Side-chain swaps in a nanobody against a Trp operon repressor

The target was the Trp operon repressor from Fastidiosibacteraceae, possibly just one domain of it: MIMESNWKSLVKLLQQTNDETEMTKLLDFLFTLEEKHQISNRYALAELMILGEKPQREIAKNLGVSISTVTRCSNALKVLPDEIKQKFIQPQSQKS

The starting binder was a 112-residue nanobody (VHH): EVQLVESGGGLVQAGGSLRLSCVASGITGGLYGMAWYRQPPGNERDWVATILRYPTLYADSVKGRFTVSRDNAKNTLYLQMNSLEPEDTATYYCWDYRRKIWGQGTLVTVSS

This is the structural model for those sequences.
Amino acid sequence: MIMESNWKSLVKLLQQTNDETEMTKLLDFLFTLEEKHQISNRYALAELMILGEKPQREIAKNLGVSISTVTRCSNALKVLPDEIKQKFIQPQSQKS
Amino acid sequence: EVQLVESGGGLVQAGGSLRLSCVASGITGGLYGMAWYRQPPGNERDWVATILRYPTLYADSVKGRFTVSRDNAKNTLYLQMNSLEPEDTATYYCWDYRRKIWGQGTLVTVSS
């Protein structure tokens, strides 16, 4: 018997959710306020580090995160495929 | 006031090469956080490559065949396309992440 992981099922649900309002309600249900705060900070950190326009110490200061948090993100970004990195800095609202 | 103007598109046979240019008028400073996208006929725009301060990022479908470079003195971003395939046929656009602007596009047609 092969069981689908809950993680794979969650990814499929997110992939199928196209409406911003529905996605927001879904994420609000799935995450506590603190978890959303942490994830939002991780997104902002990754975007700034991928762009590479500011020194890492300035990024840490501006976001209020530790240097160790920046180092962990830097190491994670080293193994992230280029196409995934690009999604952090892609155009938004391309459809009008 | 700030504009991106692509050029260099045209018709080329499969296996051929082409170099696209994107001139960024009205921009001062270096050309960073800029990208090439392409829109195949009847499809959505797809990411091709992005030039950052240090790494250049490439879509898997173009790695090893396409190279991005820049000439900051001329405010020009280049896309060197080698080993072109019919699937590379598209209108190619440059995009500036910081200023949120697109160029007008330049058409590349790769014949078999």

Residues are numbered straight along each chain, without an antibody numbering scheme. Every structure and binding effect described here is a computational prediction, and none was measured.

The site covered two stretches of the target. One held the helical residues E47, I50 and L51, followed by G52 and E53 in a loop. The other held the helical residues D82, E83, K85, Q86 and I89, followed by Q90 and P91 in a loop.

In the starting model, binder Y37, W47 and T50 hydrogen-bonded to target Q86, while Y37, W95 and W102 rested against target P91. Binder L52 lay on target I50 and L51, and the binder's stretch from L57 to K63 faced target D82, E83 and K85. CDR3 reached target E47, L51, E53 and I89. Below, "the parent sequence" means the best design up to that point, which each new design was built from and compared with.

1. The first swap was R53Y in CDR2, where the arginine only grazed target L51, G52 and E53. Predicted binding was essentially unchanged, and the parent sequence stayed. The nanobody was modelled in a different pose, with Y53 against target I89, Q90 and P91 and its backbone hydrogen-bonded to E47. Because the whole binder had moved, this said little about how tyrosine would suit the original spot.

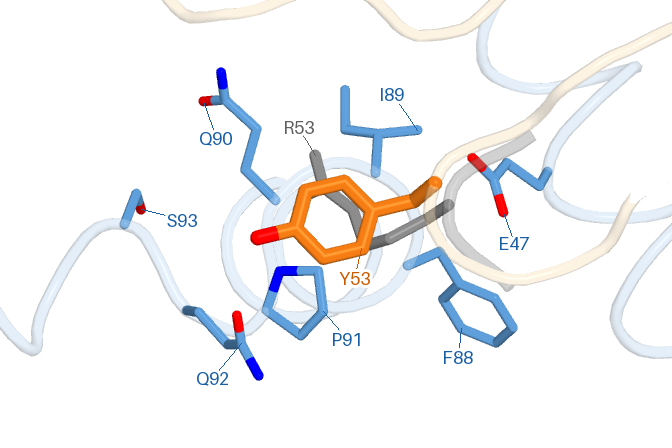
R53Y near target E47, I89, Q90 and P91, with the old binder laid onto the new pose, the old side chain in gray, the new one in orange and target residues in blue. Only one of the repeated predictions is pictured each time, with dashes for its possible hydrogen bonds; the text counts only contacts that most of the models share.

2. W95A replaced a CDR3 tryptophan that lay against target P91. The binder was predicted to hold the target less tightly, so the swap was dropped. No reliable pose emerged. Aromatic rings stack well on proline, and alanine's methyl group probably could not make up for the missing surface.

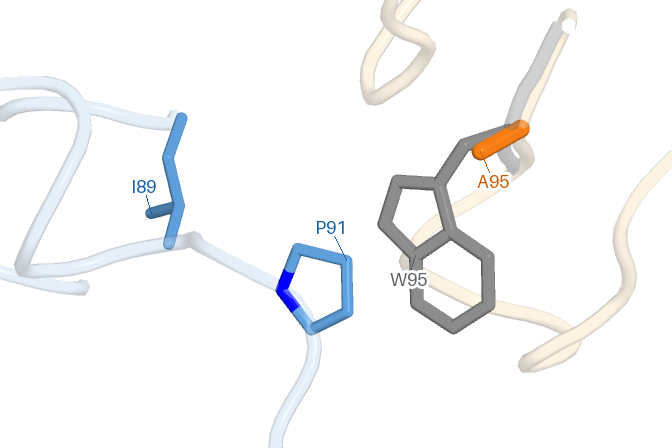
W95A beside target I89 and P91, with the variant laid onto the parent's pose.

3. Y97R changed a CDR3 tyrosine that hydrogen-bonded to target E47 and rested on L51 and I89. This variant was predicted to bind better and became the parent sequence. R97 formed a salt bridge with E47, kept the packing on L51 and I89, and added a hydrogen bond to the I89 backbone. Elsewhere, binder L52 gained contact with target I89, and binder R98 stopped packing on target E53. Arginine probably suited the spot because its aliphatic stem could lie on the hydrophobic residues while its charged tip met the glutamate.

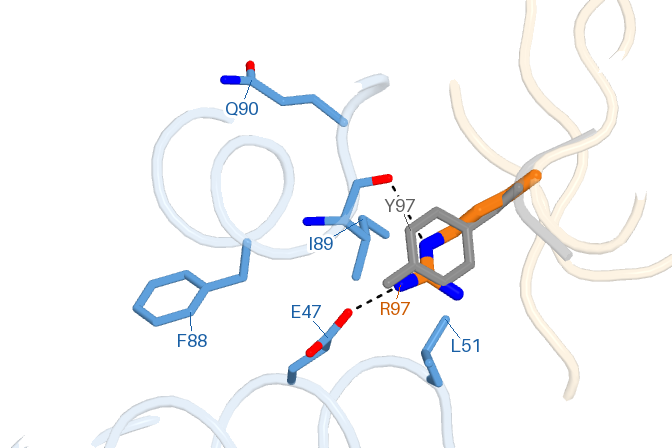
Y97R among target E47, L51, F88, I89 and Q90.

4. This design combined Y58F in CDR2 with R98Y in CDR3. Y58 hydrogen-bonded through its backbone to target D82, and R98 by now only brushed target E53. The computed interaction was weaker than the parent's, and neither swap was kept. F58 retained the backbone bond. Y98 packed on E53 and hydrogen-bonded to it, while binder Y32 lost its contact with that residue. Removing a positive charge near a glutamate may have cost something, but this design alone could not separate the two swaps.

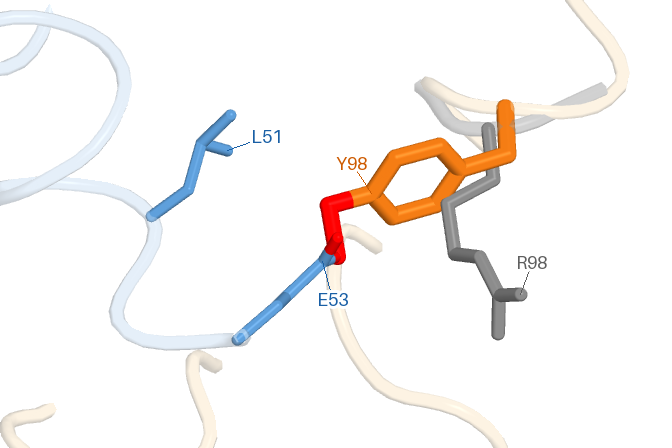
R98Y next to target L51 and E53.

5. L57S replaced a CDR2 leucine that sat against target D82 and K85. The prediction was a large loss of binding, and the swap was discarded. The variant had no dependable pose. Although both target residues are charged, their side chains also contain carbon that a leucine can cover, and serine was probably too short and polar for that job.

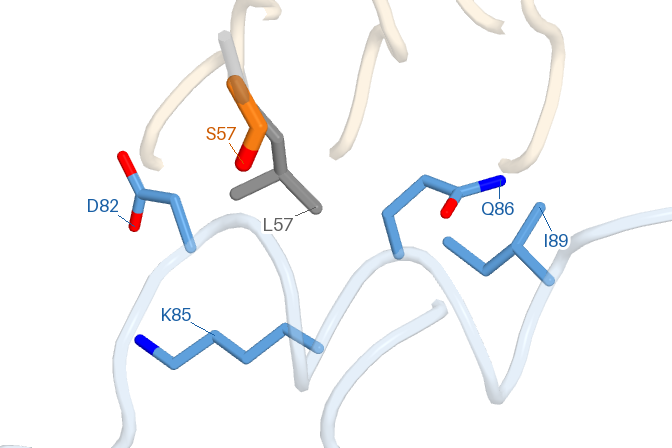
L57S facing target D82, K85, Q86 and I89.

6. T50V changed the CDR2 threonine that hydrogen-bonded to target Q86. Predicted binding deteriorated sharply, so threonine stayed. The complex could not be modelled with confidence. Valine has nearly the same shape as threonine, with a methyl in place of the hydroxyl, which pointed to the bond with Q86 as the important feature.

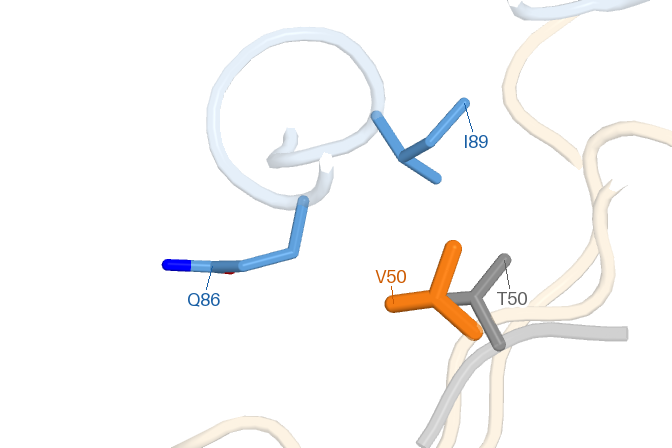
T50V close to target Q86 and I89.

7. T50I put a larger hydrophobic residue in place of the same partner of target Q86. The binder was expected to hold the target far less tightly, and this swap was also dropped. Again no trustworthy pose was found. Extra nonpolar surface apparently could not substitute for the hydroxyl, and it may have crowded the glutamine as well.

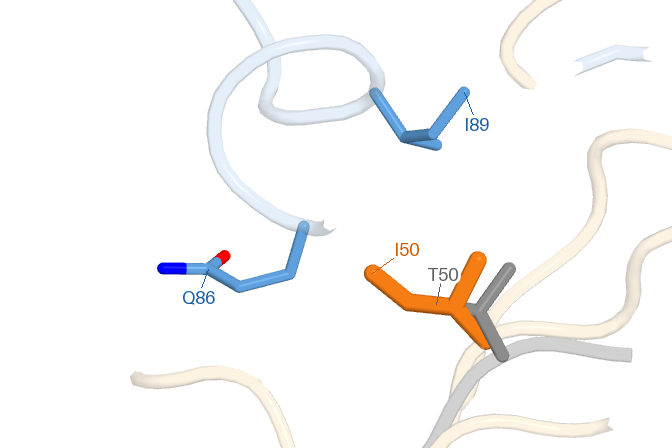
T50I shown with target Q86 and I89.

8. Y32S in CDR1 was paired with R97S in CDR3. Y32 had rested on target E53, while R97 had engaged target E47, L51 and I89. The variant was predicted to bind much worse, and the parent sequence was retained. The binder took up another pose, in which S32 hydrogen-bonded to E47 and S97 touched L51 and E53. Losing the arginine's salt bridge and reach was a plausible cause, given design 3, but the loss of the ring at position 32 could also have contributed.

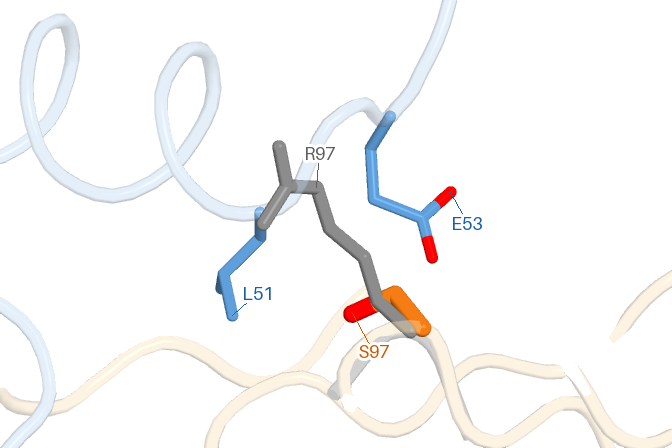
R97S near target L51 and E53, with the old binder laid onto the new pose.

9. L57I exchanged the leucine on target D82 and K85 for its isomer. The modelled interaction was weaker than the parent's, so leucine stayed. I57 still touched D82 but lay against Q86 instead of K85, and binder R53 picked up a hydrogen bond to the backbone of target G52. The drop was smaller than with serine. That suggested hydrophobic bulk did part of the work here, with leucine's branching giving the better reach toward K85.

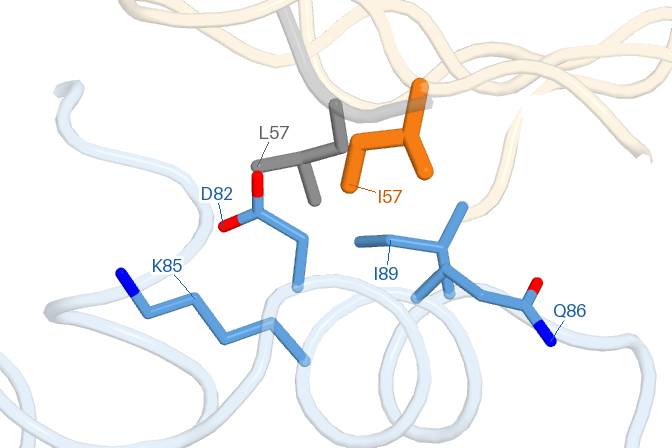
L57I alongside target D82, K85, Q86 and I89.

10. W95V returned to the CDR3 tryptophan, which in the current parent covered both Q90 and P91 of the target. The swap was predicted to compromise binding severely and was not kept. No convincing pose came out. A small branched side chain presumably could not span the target loop as the flat indole did.

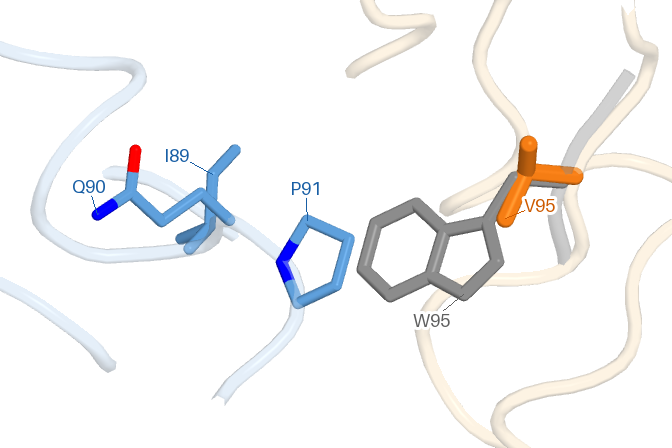
W95V by target I89, Q90 and P91, with the variant laid onto the parent's pose.

11. W95I tried a longer aliphatic residue in place of that ring on target Q90 and P91. Computed binding fell steeply, and tryptophan stayed. This variant also lacked a reliable pose. Taken with alanine and valine, it suggested that hydrophobicity alone was not enough, and that the position needed the size or flat face of the ring.

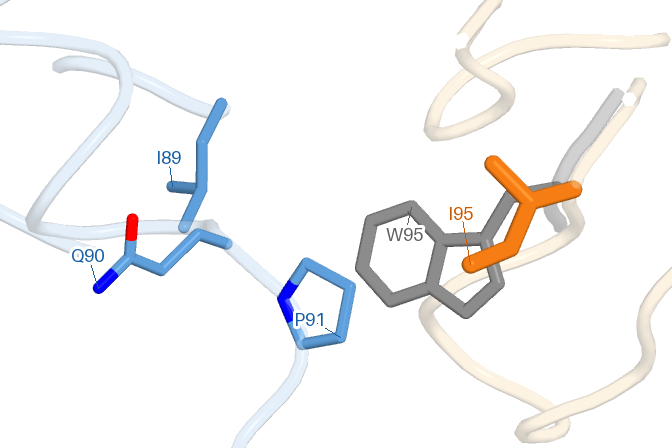
W95I by target I89, Q90 and P91, overlaid on the parent's pose.

12. P55Q changed a CDR2 proline that had no consistent contact with the target. The binder was predicted to hold the target more tightly, and this design became the parent sequence. Q55 hydrogen-bonded to the backbone of target I50 and to K85, linking the two stretches of the site. A glutamine amide can both donate and accept hydrogen bonds, which probably suited a spot between a backbone carbonyl and a lysine. Removing proline may also have let the loop adjust.

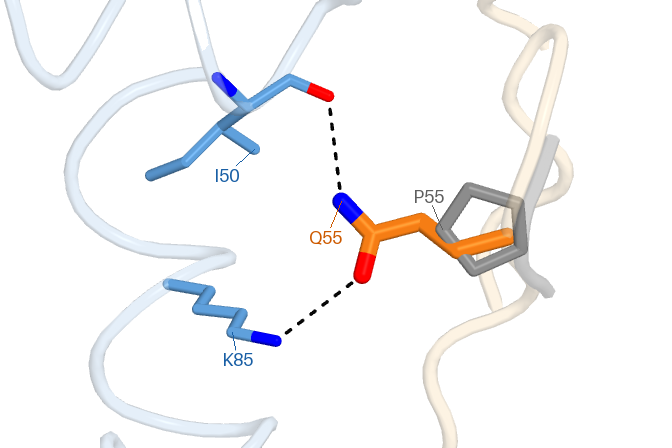
P55Q with target I50 and K85.

13. T50Q put a longer polar residue where threonine bonded to target Q86. The variant was predicted to bind worse and was set aside. Q50 lay against target I89 and did not bond to Q86. Binder Y37 and W47 lost their own hydrogen bonds to Q86, and Y32 left target E53, although L57 gained contact with Q86. Polarity alone therefore seemed insufficient, since the longer side chain apparently disturbed the network around Q86.

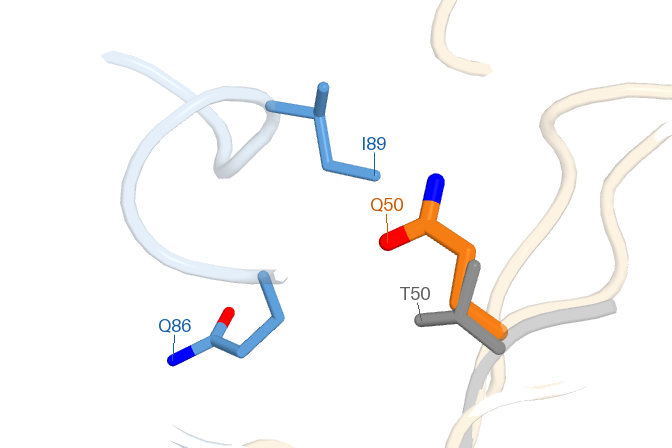
T50Q in the vicinity of target Q86 and I89.

14. R53K in CDR2 came together with K100N in CDR3. R53 only skimmed target L51, G52 and E53, and K100 had no lasting target contact. The computed interaction was stronger than the parent's, and both swaps were carried forward. K53 skimmed the same residues, N100 remained without a steady contact, and binder Y54 stopped touching target G52. The contacts did not explain the gain, and neither swap could be credited separately.

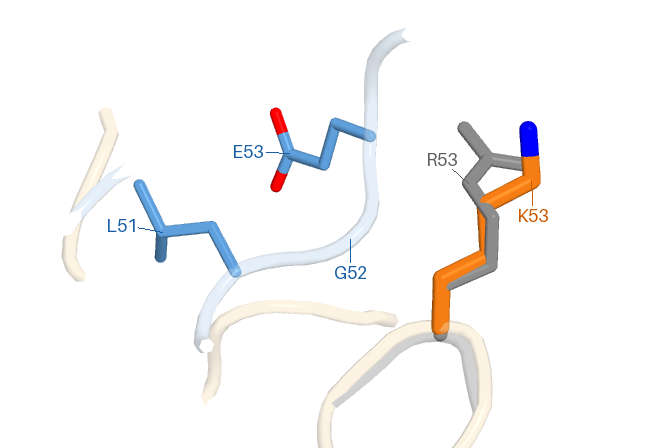
R53K next to target L51, G52 and E53.

15. Y32F removed the hydroxyl from the CDR1 tyrosine resting on target E53. The swap was predicted to be about neutral, and the parent sequence stayed. F32 lay against E53 too, so the ring seemed sufficient for this contact.

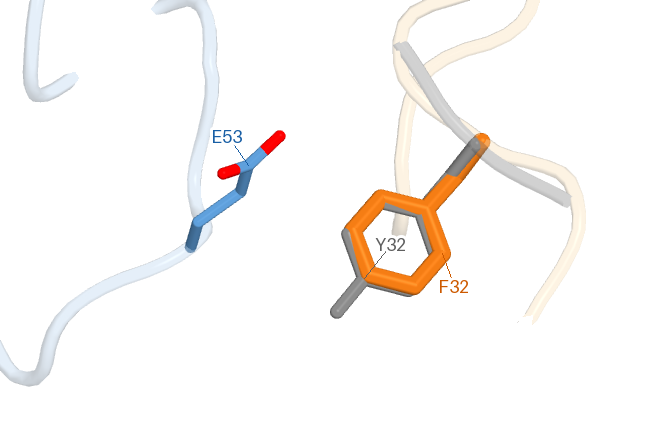
Y32F beside target E53.

16. Y58T replaced the CDR2 tyrosine whose backbone hydrogen-bonded to target D82. Predicted binding held roughly steady, and the swap was not adopted. T58 made the same bond. A main-chain contact needs no particular side chain, which probably explained why the ring was dispensable.

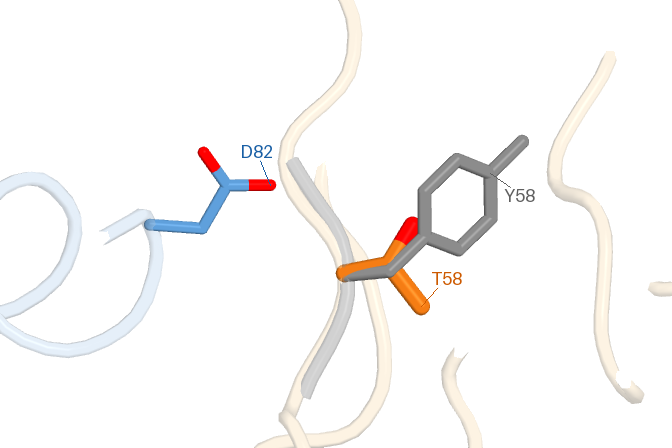
Y58T near target D82.

17. G33P in CDR1 was combined with R98H in CDR3. The glycine had no regular target contact, and the arginine only brushed target E53. The binder was expected to hold the target about as tightly as before, so the parent sequence remained. P33 touched target L51 and H98 hydrogen-bonded to E53, while binder Y32 lost its contact with E53. These changes may have offset one another, or each may have mattered little.

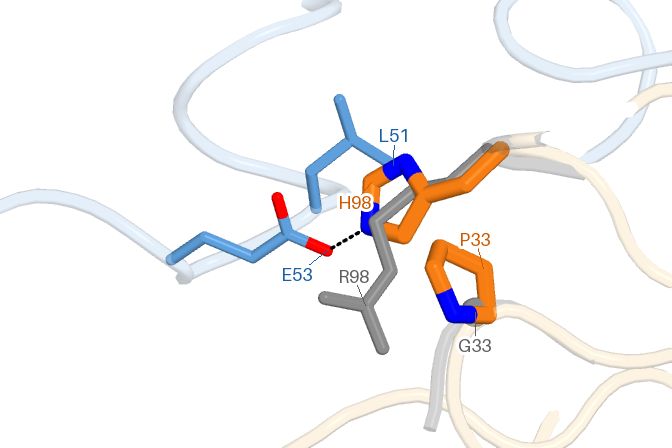
G33P and R98H with target L51 and E53.

18. Y58F was tried alone, at the position whose backbone bonded to target D82. The variant was predicted to bind about as well as the parent and was not adopted. F58 preserved the bond, as threonine had. This made R98Y the likelier source of the loss in design 4, although the parent sequence had changed in between.

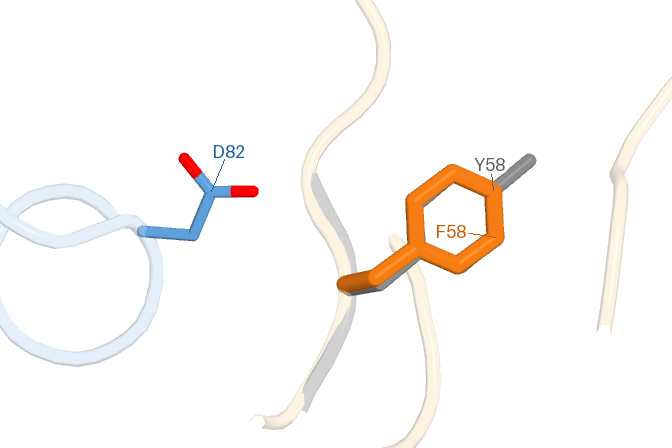
Y58F shown with target D82.

The best overall was design 14, which carried R53K, P55Q, Y97R and K100N: EVQLVESGGGLVQAGGSLRLSCVASGITGGLYGMAWYRQPPGNERDWVATILKYQTLYADSVKGRFTVSRDNAKNTLYLQMNSLEPEDTATYYCWDRRRNIWGQGTLVTVSS

It was predicted to bind far better than the starting nanobody, and its interface was modelled with moderate confidence.

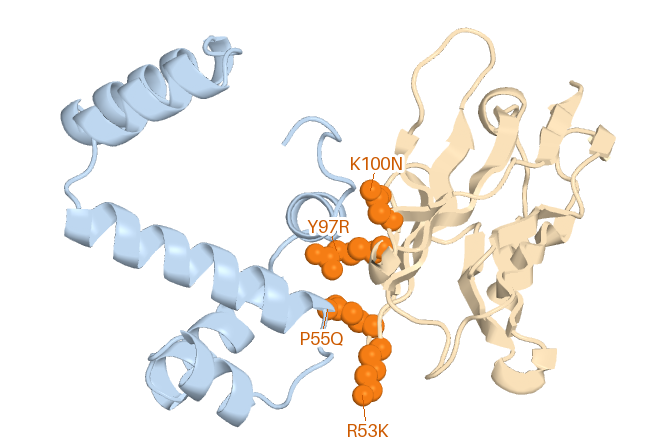
The whole final complex, with the target in pale blue, the binder in pale orange and the side chains that differ from the start as orange spheres.

For this target, the predictions favored a small hydroxyl-bearing residue, threonine, at binder position 50, joining Y37 and W47 in hydrogen bonding to target Q86. They favored tryptophan at 95 over target Q90 and P91, and leucine at 57 against target D82 and K85. Arginine at 97 suited target E47 and the neighboring L51 and I89, while glutamine at 55 connected the target's I50 backbone with K85. Binder L52, D60, K63 and W102 also made contacts, but were never varied.

Position 58 tolerated both replacements, and position 32 accepted phenylalanine. K53 and N100 were favored as a pair, for no clear structural reason. The predictions argued against hydrophobic or longer side chains at 50, small or aliphatic ones at 95, serine or isoleucine at 57, and serines at 32 and 97 together. New contacts with target E53 from position 98 brought no predicted gain in the combinations tried.